# Nanobody mutations against an HMA domain-containing protein from Chloroflexota

Target, possibly one domain of the full protein: MNDPCKIKLVQRIISEEENHKKQHAYLSISGLNCPNCATRVRNALINSIGVTDAIIDHADGLGEVTFNPDLIRPANFVEIVSKAGGDGVHSYSAMLIE

Starting nanobody (VHH): QVQLQESGGGLVQAGGSLRLSCAASGNTSSIATMGWYRQAPGKEREFVASILLSGYTRYADSVKGRFTISRDNAKNTVYLQMNSLKPEDTAVYYCAVGYRFIRRDGRGADYWGQGTQVTVSS

A model of the two together, with the target as the first chain:
Amino acid sequence: MNDPCKIKLVQRIISEEENHKKQHAYLSISGLNCPNCATRVRNALINSIGVTDAIIDHADGLGEVTFNPDLIRPANFVEIVSKAGGDGVHSYSAMLIE
Amino acid sequence: QVQLQESGGGLVQAGGSLRLSCAASGNTSSIATMGWYRQAPGKEREFVASILLSGYTRYADSVKGRFTISRDNAKNTVYLQMNSLKPEDTAVYYCAVGYRFIRRDGRGADYWGQGTQVTVSS
């Protein structure tokens, strides 16, 4: 059972402005102990204005963030991931992959 | 719209080496991920290695230290150098490419090759 990481996918309405430009950034992510931890990180990213999609693979600790570079910058993703574990149980960190 | 041509498979003795190649043609601008998967008879397809446009690589634990993935972005070609081959490496090897990130289970792959047989005899 994967009960420490049970969370639901967040669905946020993506604006036309957010969809106007798209880039992809890649992250190396530490601390993903279960599949639901990947969902927690994904949800934190998707909740940010300018992020339109995020795919997180807990097995490899890798993520792809789709975003509008006029609204948000890749450095922001590192901070967002680090704060996603602020529940005192989960601790994540990320690095941009060049 | 993308065609994949795999080559380099064959029969080799344990301890030997093979080099697989997969050339992508067609609408190849924006390919982000290229990778290799394998499937032995009676088993599920499994991840072998992948490489991002940046050169960042991933490997299955079973092949780390023995296999090396690389890509030539100008030729849209991915390679798999397989050293110290073992009988358990026997499988059909498939090339996969994606315009986005490809998960270990293969989801996100936009195109798959037809496969090339690798047989490692003891």

The site lies on the target's strands and adjoining loops. It mixes hydrophobic and aromatic residues (Tyr26, Ile55, Leu62, Ile97) with acidic ones (Asp53, Asp57, Asp60, Glu64), and the nanobody meets it with CDR2 and CDR3.

All structures and outcomes here are computed, so real binding may differ. Residues are numbered sequentially along each chain, without an antibody numbering scheme. Mutated residues always belong to the binder, and their contact partners to the target.

## Trial 1: L52V

Leu52 in CDR2 rests against the target's Tyr26. With valine here, the design ranks far below the start, and the complex cannot be modelled reliably. The shorter side chain may fail to reach the aromatic ring.

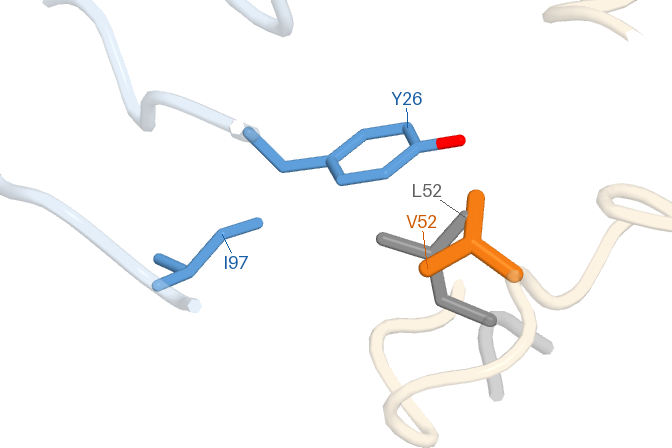
L52V near the target's Tyr26 and Ile97, with the old side chain gray, the new one orange and target residues blue. The close-ups each come from a single predicted structure, whose polar contacts are dashed; some don't hold up in repeat predictions, and the text doesn't count them.

## Trial 2: R58K + R103N

Arg58 in CDR2 forms salt bridges with the target's Asp57 and Asp60 and touches Leu62. Arg103 in CDR3 only grazes Ile55 and Asp57. The double mutant is a poorer predicted binder, with an uncertain placement. Both mutations remove a guanidinium group near acidic residues, and either could be responsible.

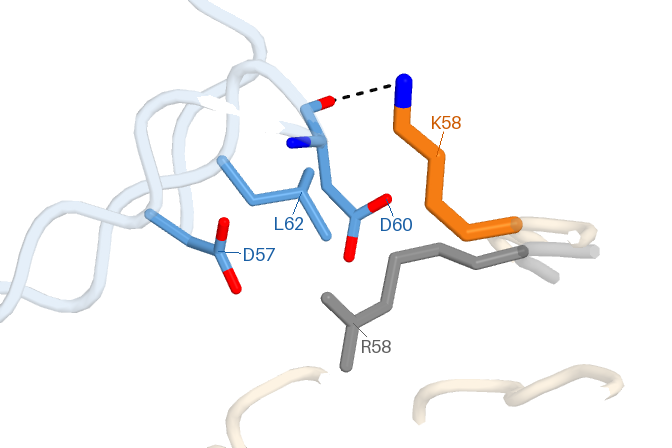
R58K with the target's Asp57, Asp60 and Leu62.

## Trial 3: F101L + R104Y

In CDR3, Phe101 lies against the target's Ile55, Asp57, Leu62 and Glu64, with a backbone hydrogen bond to Glu64. Arg104 has a salt bridge to Asp60 and a backbone hydrogen bond to Asp57. Predicted affinity is much higher after the two mutations, and this becomes the best design so far.

Leu101 gives up Asp57 and gains Tyr26 and Gly63, while Tyr104 loses the salt bridge and lies against Ala59 and Asp60. Both backbone bonds remain. Leucine may fit the strand surface more closely than a flat ring, but this trial cannot divide the credit.

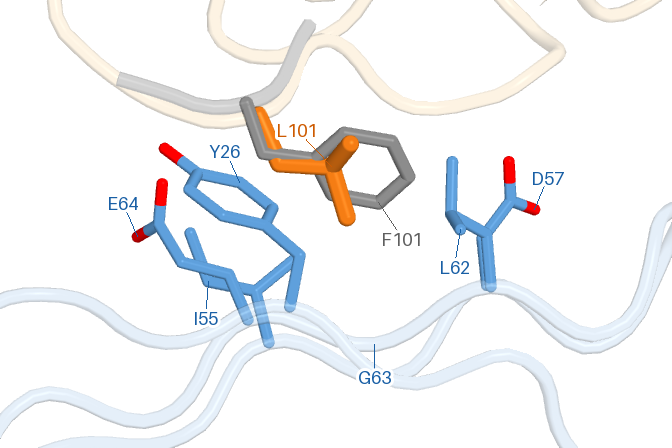
F101L among the target's Tyr26, Ile55, Asp57, Leu62, Gly63 and Glu64.

## Trial 4: S54D + R58V

Ser54 in CDR2 skims the target's Ile97 and Glu98, while Arg58 pairs with Asp57 and touches Asp60 and Leu62. This variant ranks lower than the best design so far. Val58 still touches Asp60 and Leu62 but cannot form a salt bridge, and Asp54 sits against Glu98. Lost attraction, new repulsion between like charges, or both could explain the drop.

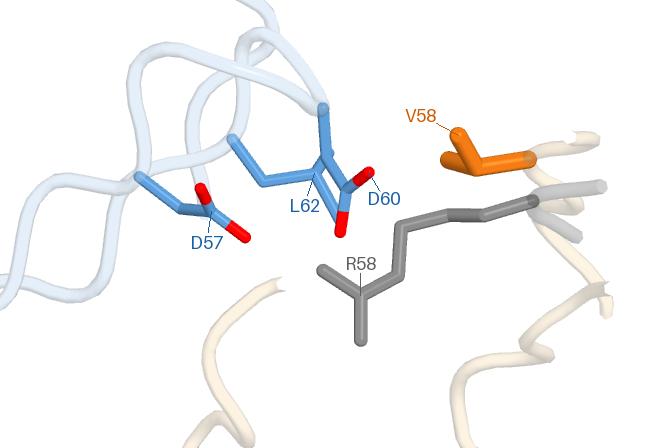
R58V beside the target's Asp57, Asp60 and Leu62.

## Trial 5: L101P

Leu101 covers the target's Tyr26, Ile55, Leu62 and Gly63 and hydrogen-bonds to Glu64 through its backbone. Proline makes a far poorer predicted binder, with no dependable model of the complex. It lacks an amide hydrogen and restricts the backbone, which may disrupt the bond to Glu64.

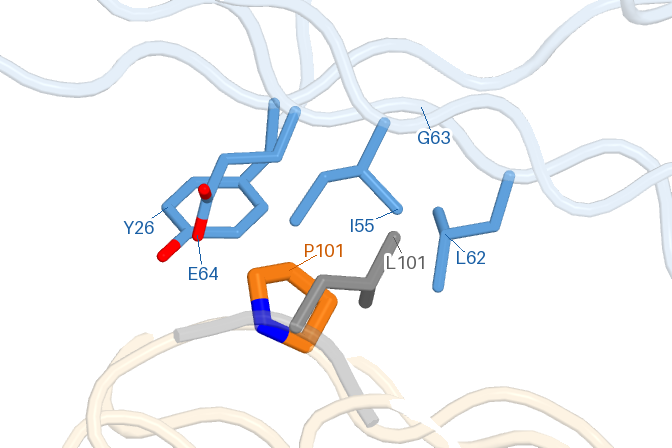
L101P laid onto the earlier design's pose, near the target's Tyr26, Ile55, Leu62, Gly63 and Glu64.

## Trial 6: Y104I

Tyr104 lies against the target's Ala59 and Asp60, its backbone bonded to Asp57. Isoleucine raises predicted affinity and joins Leu101 in the best design so far.

Ile104 keeps the same partners. Elsewhere, the binder's Arg103 gains contact with Asp57, and Arg58 lies less closely against Asp60. A compact, β-branched side chain may settle CDR3 better against this target loop, though the contacts alone do not establish why.

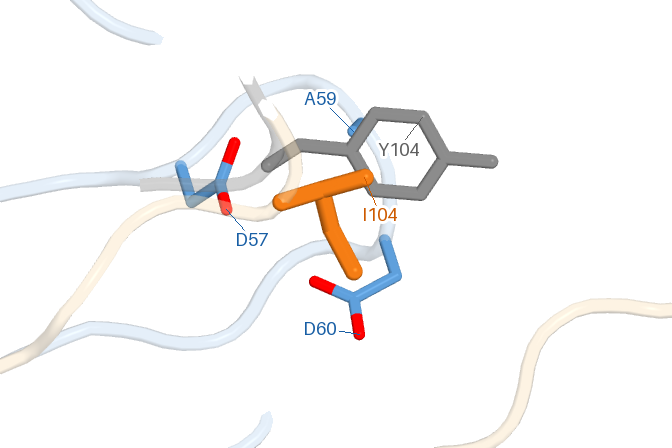
Y104I with the target's Asp57, Ala59 and Asp60.

## Trial 7: R100N

Arg100 in CDR3 forms salt bridges with the target's Asp53 and Glu64, hydrogen-bonds to Thr66, and touches His24 and Ile55. The asparagine variant ranks much lower, and its position on the target is uncertain. Short and neutral, asparagine probably cannot span this polar network.

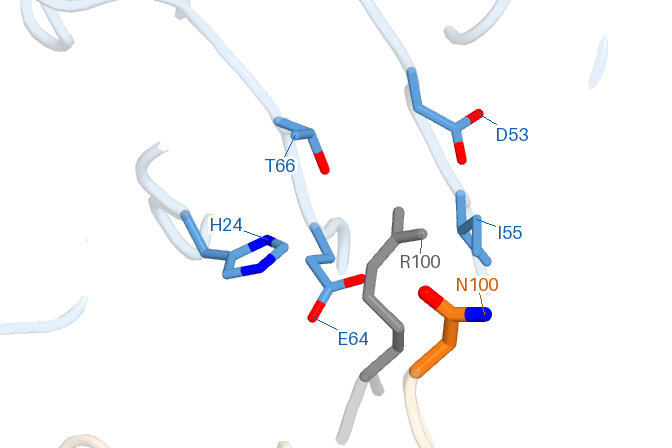
R100N near the target's His24, Asp53, Ile55, Glu64 and Thr66.

## Trial 8: R100F

Phenylalanine now replaces the same arginine, the partner of the target's Asp53, Glu64 and Thr66. Predicted affinity falls sharply, and no reliable complex emerges. The ring offers bulk without charge or hydrogen-bond donors, so both substitutions suggest that this position needs a long, positive side chain.

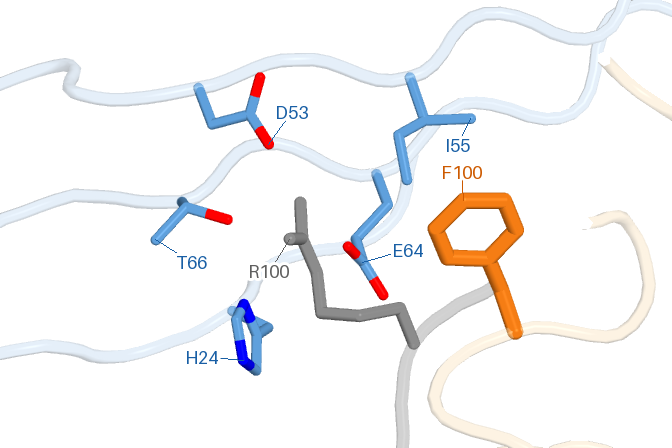
R100F laid onto the earlier design's pose, near the target's His24, Asp53, Ile55, Glu64 and Thr66.

## Trial 9: L101F + I104K

Leu101 contacts the target's Ile55, Leu62, Gly63 and Glu64, and Ile104 contacts Asp57, Ala59 and Asp60. Together, the mutations give a much poorer predicted binder.

Phe101 trades Gly63 for Asp57, Lys104 adds a salt bridge to Asp60, and the binder's Arg100 loses touch with Ile55. The ring may shift CDR3 unfavorably, although lysine could also contribute.

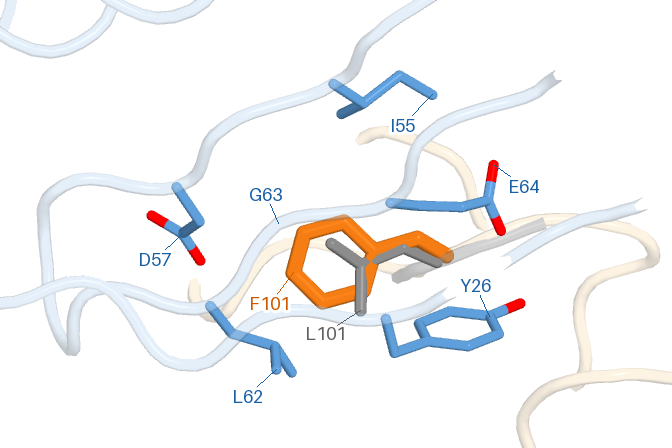
L101F among the target's Tyr26, Ile55, Asp57, Leu62, Gly63 and Glu64.

## Trial 10: I104R

Ile104, against the target's Ala59 and Asp60, reverts to the starting arginine. The design ranks lower, even though Arg104 keeps the backbone bond to Asp57 and forms a salt bridge with Asp60. The binder's Leu52 also gains Ile97, and Arg58 lies closer against Asp60.

These added contacts do not explain the result. A salt bridge here may not repay the cost of desolvating and ordering a flexible side chain.

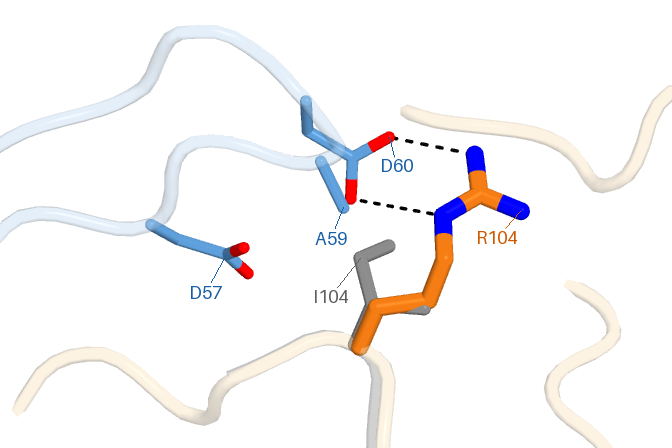
I104R with the target's Asp57, Ala59 and Asp60.

## Trial 11: R103Y + I104L

Arg103 hydrogen-bonds to the backbone of the target's Ile56 and leans on Asp57, while Ile104 meets Ala59 and Asp60. Predicted affinity is far lower, and the binding mode is unresolved. Tyrosine may lose the hydrogen bond and leucine may alter the loop's shape, but their effects cannot be separated.

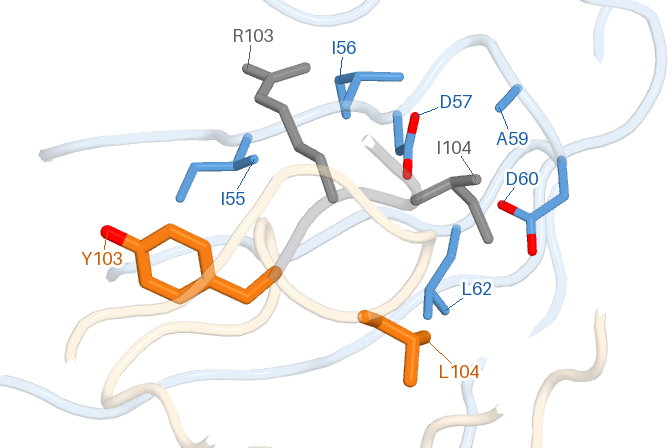
R103Y + I104L laid onto the earlier design's pose, near the target's Ile55, Ile56, Asp57, Ala59, Asp60 and Leu62.

## Trial 12: Y56R

Tyr56 in CDR2 lies across the target's Leu62 and Ile97. With arginine, the design ranks far lower and cannot be placed with confidence. These hydrophobic partners probably suit a broad ring better than a flexible, charged chain.

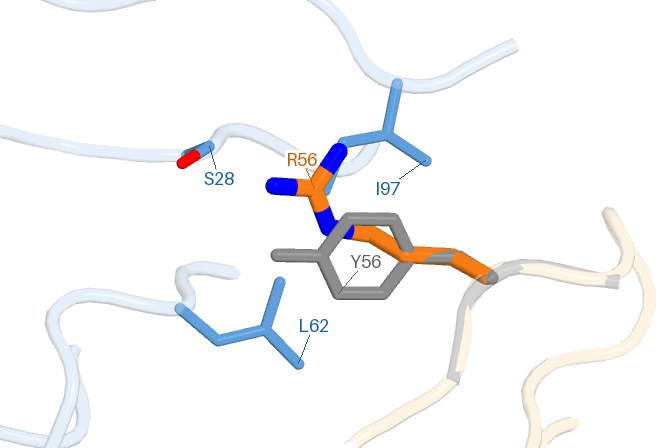
Y56R laid onto the earlier design's pose, near the target's Ser28, Leu62 and Ile97.

## Trial 13: L52M

In the best design so far, Leu52 touches the target's Tyr26 and Leu62. Methionine yields a much poorer predicted binder. Met52 keeps Tyr26 but loses Leu62, suggesting that leucine's branched shape matters as well as its hydrophobicity.

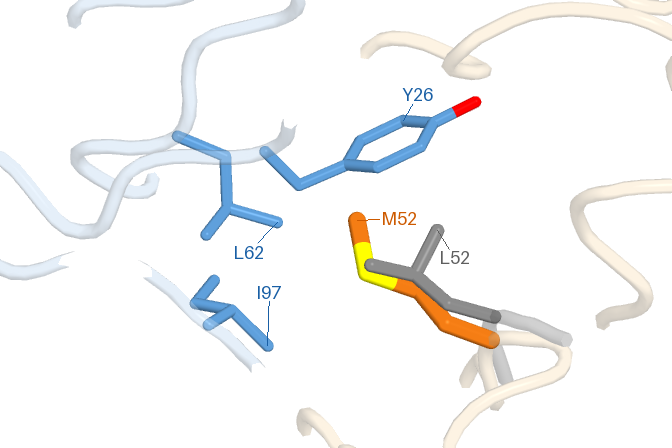
L52M near the target's Tyr26, Leu62 and Ile97.

## Trial 14: Y56T + L101I

Tyr56 covers the target's Leu62 and Ile97, and Leu101 contacts Ile55, Leu62, Gly63 and Glu64. The pair of mutations lowers predicted affinity greatly and leaves no trustworthy model. Threonine removes much of the contact surface at 56, while isoleucine moves the branch point at 101, so this trial alone cannot identify the cause.

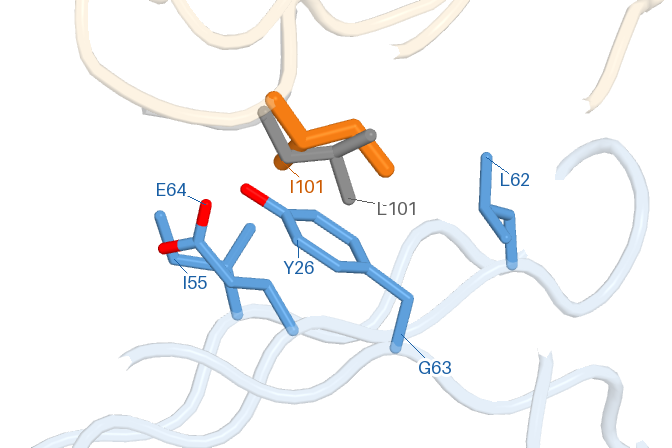
L101I laid onto the earlier design's pose, near the target's Tyr26, Ile55, Leu62, Gly63 and Glu64.

## Trial 15: L101I

Isoleucine alone replaces Leu101, which lies on the target's Ile55, Leu62, Gly63 and Glu64. The variant ranks about the same, and leucine is retained.

Ile101 preserves those contacts and the backbone bond, and also touches Tyr26. Either branched side chain appears to fit, which points to Y56T as the likely cause of the previous trial's loss.

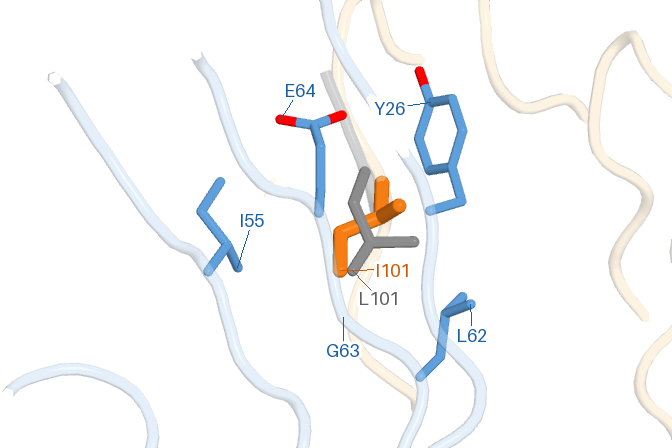
L101I among the target's Tyr26, Ile55, Leu62, Gly63 and Glu64.

## Trial 16: R58Y + I104M

Arg58 pairs with the target's Asp57 and Asp60 and touches Leu62, while Ile104 sits against Ala59 and Asp60. The result is a poorer predicted binder.

Tyr58 touches only Asp60, whereas Met104 keeps isoleucine's partners. The binder's Leu52 gains Ile97, and Leu101 gains Tyr26. The lost salt bridges are a plausible cause, though methionine's flexibility may also matter.

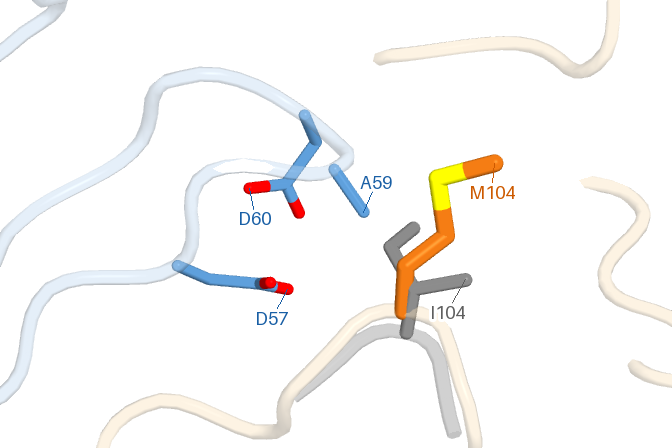
I104M with the target's Asp57, Ala59 and Asp60.

## Trial 17: L52W

Tryptophan takes the place of Leu52 against the target's Tyr26 and Leu62. Predicted affinity drops steeply, with no reliable placement. The indole is probably too bulky for a space where valine and methionine also seem to fit poorly.

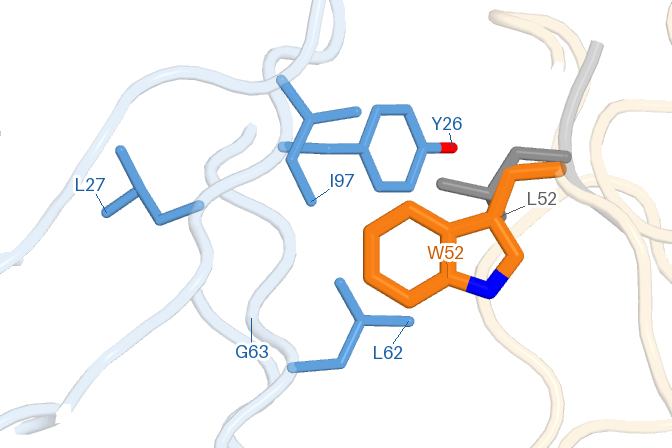
L52W laid onto the earlier design's pose, near the target's Tyr26, Leu27, Leu62, Gly63 and Ile97.

## Trial 18: L52V + L101Y

Leu52 touches the target's Tyr26 and Leu62, and Leu101 shares Leu62 while also meeting Ile55, Gly63 and Glu64. This variant ranks far lower, and its binding mode is uncertain. L52V alone caused a large drop in the starting design and could account for this one, so the effect of Tyr101 is unknown.

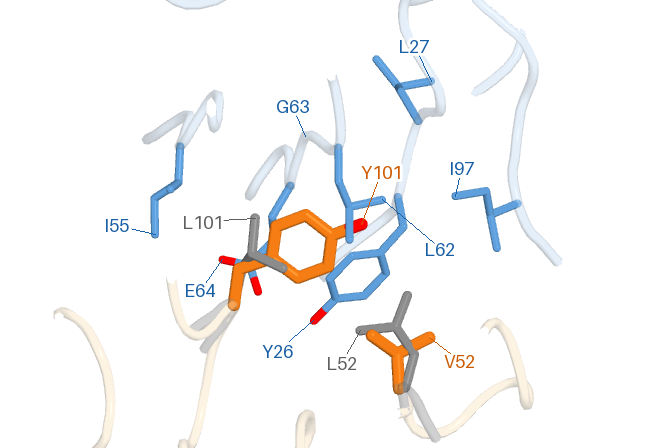
L52V + L101Y laid onto the earlier design's pose, near the target's Tyr26, Leu27, Ile55, Leu62, Gly63, Glu64 and Ile97.

## The final design and what the target wants

The best design overall is F101L + R104I, reached in trial 6. It is a far better predicted binder than the start, and its interface is modelled with confidence.

Final nanobody: QVQLQESGGGLVQAGGSLRLSCAASGNTSSIATMGWYRQAPGKEREFVASILLSGYTRYADSVKGRFTISRDNAKNTVYLQMNSLKPEDTAVYYCAVGYRLIRIDGRGADYWGQGTQVTVSS

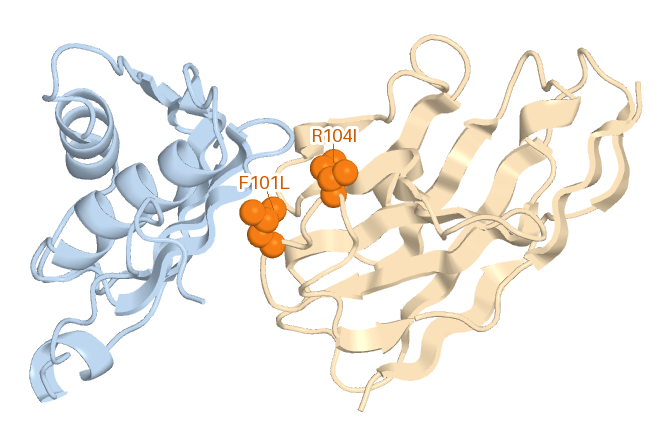
The final complex, with the target pale blue, the binder pale orange and side chains that differ from the start as orange spheres.

The predictions favor close-fitting hydrophobic side chains around the target's Leu62. That means leucine at binder position 52 against Tyr26, tyrosine at 56 against Ile97, and leucine or isoleucine at 101, with a backbone bond to Glu64. At 104 they favor isoleucine against Ala59 and Asp60, with a backbone bond to Asp57.

Around this core, they favor arginine at 100 for the target's Asp53, Glu64 and Thr66. Arg58, paired with Asp57 and Asp60, and Arg103, bonded to the Ile56 backbone, also look worth keeping, though neither is tested alone.

The predictions argue against changing the size or shape of Leu52, replacing the ring at 56, removing the charge at 100, or putting proline, and possibly an aromatic ring, at 101. Nor does every acidic residue need another positive partner: at 104, isoleucine ranks above an arginine that forms a salt bridge with the target's Asp60.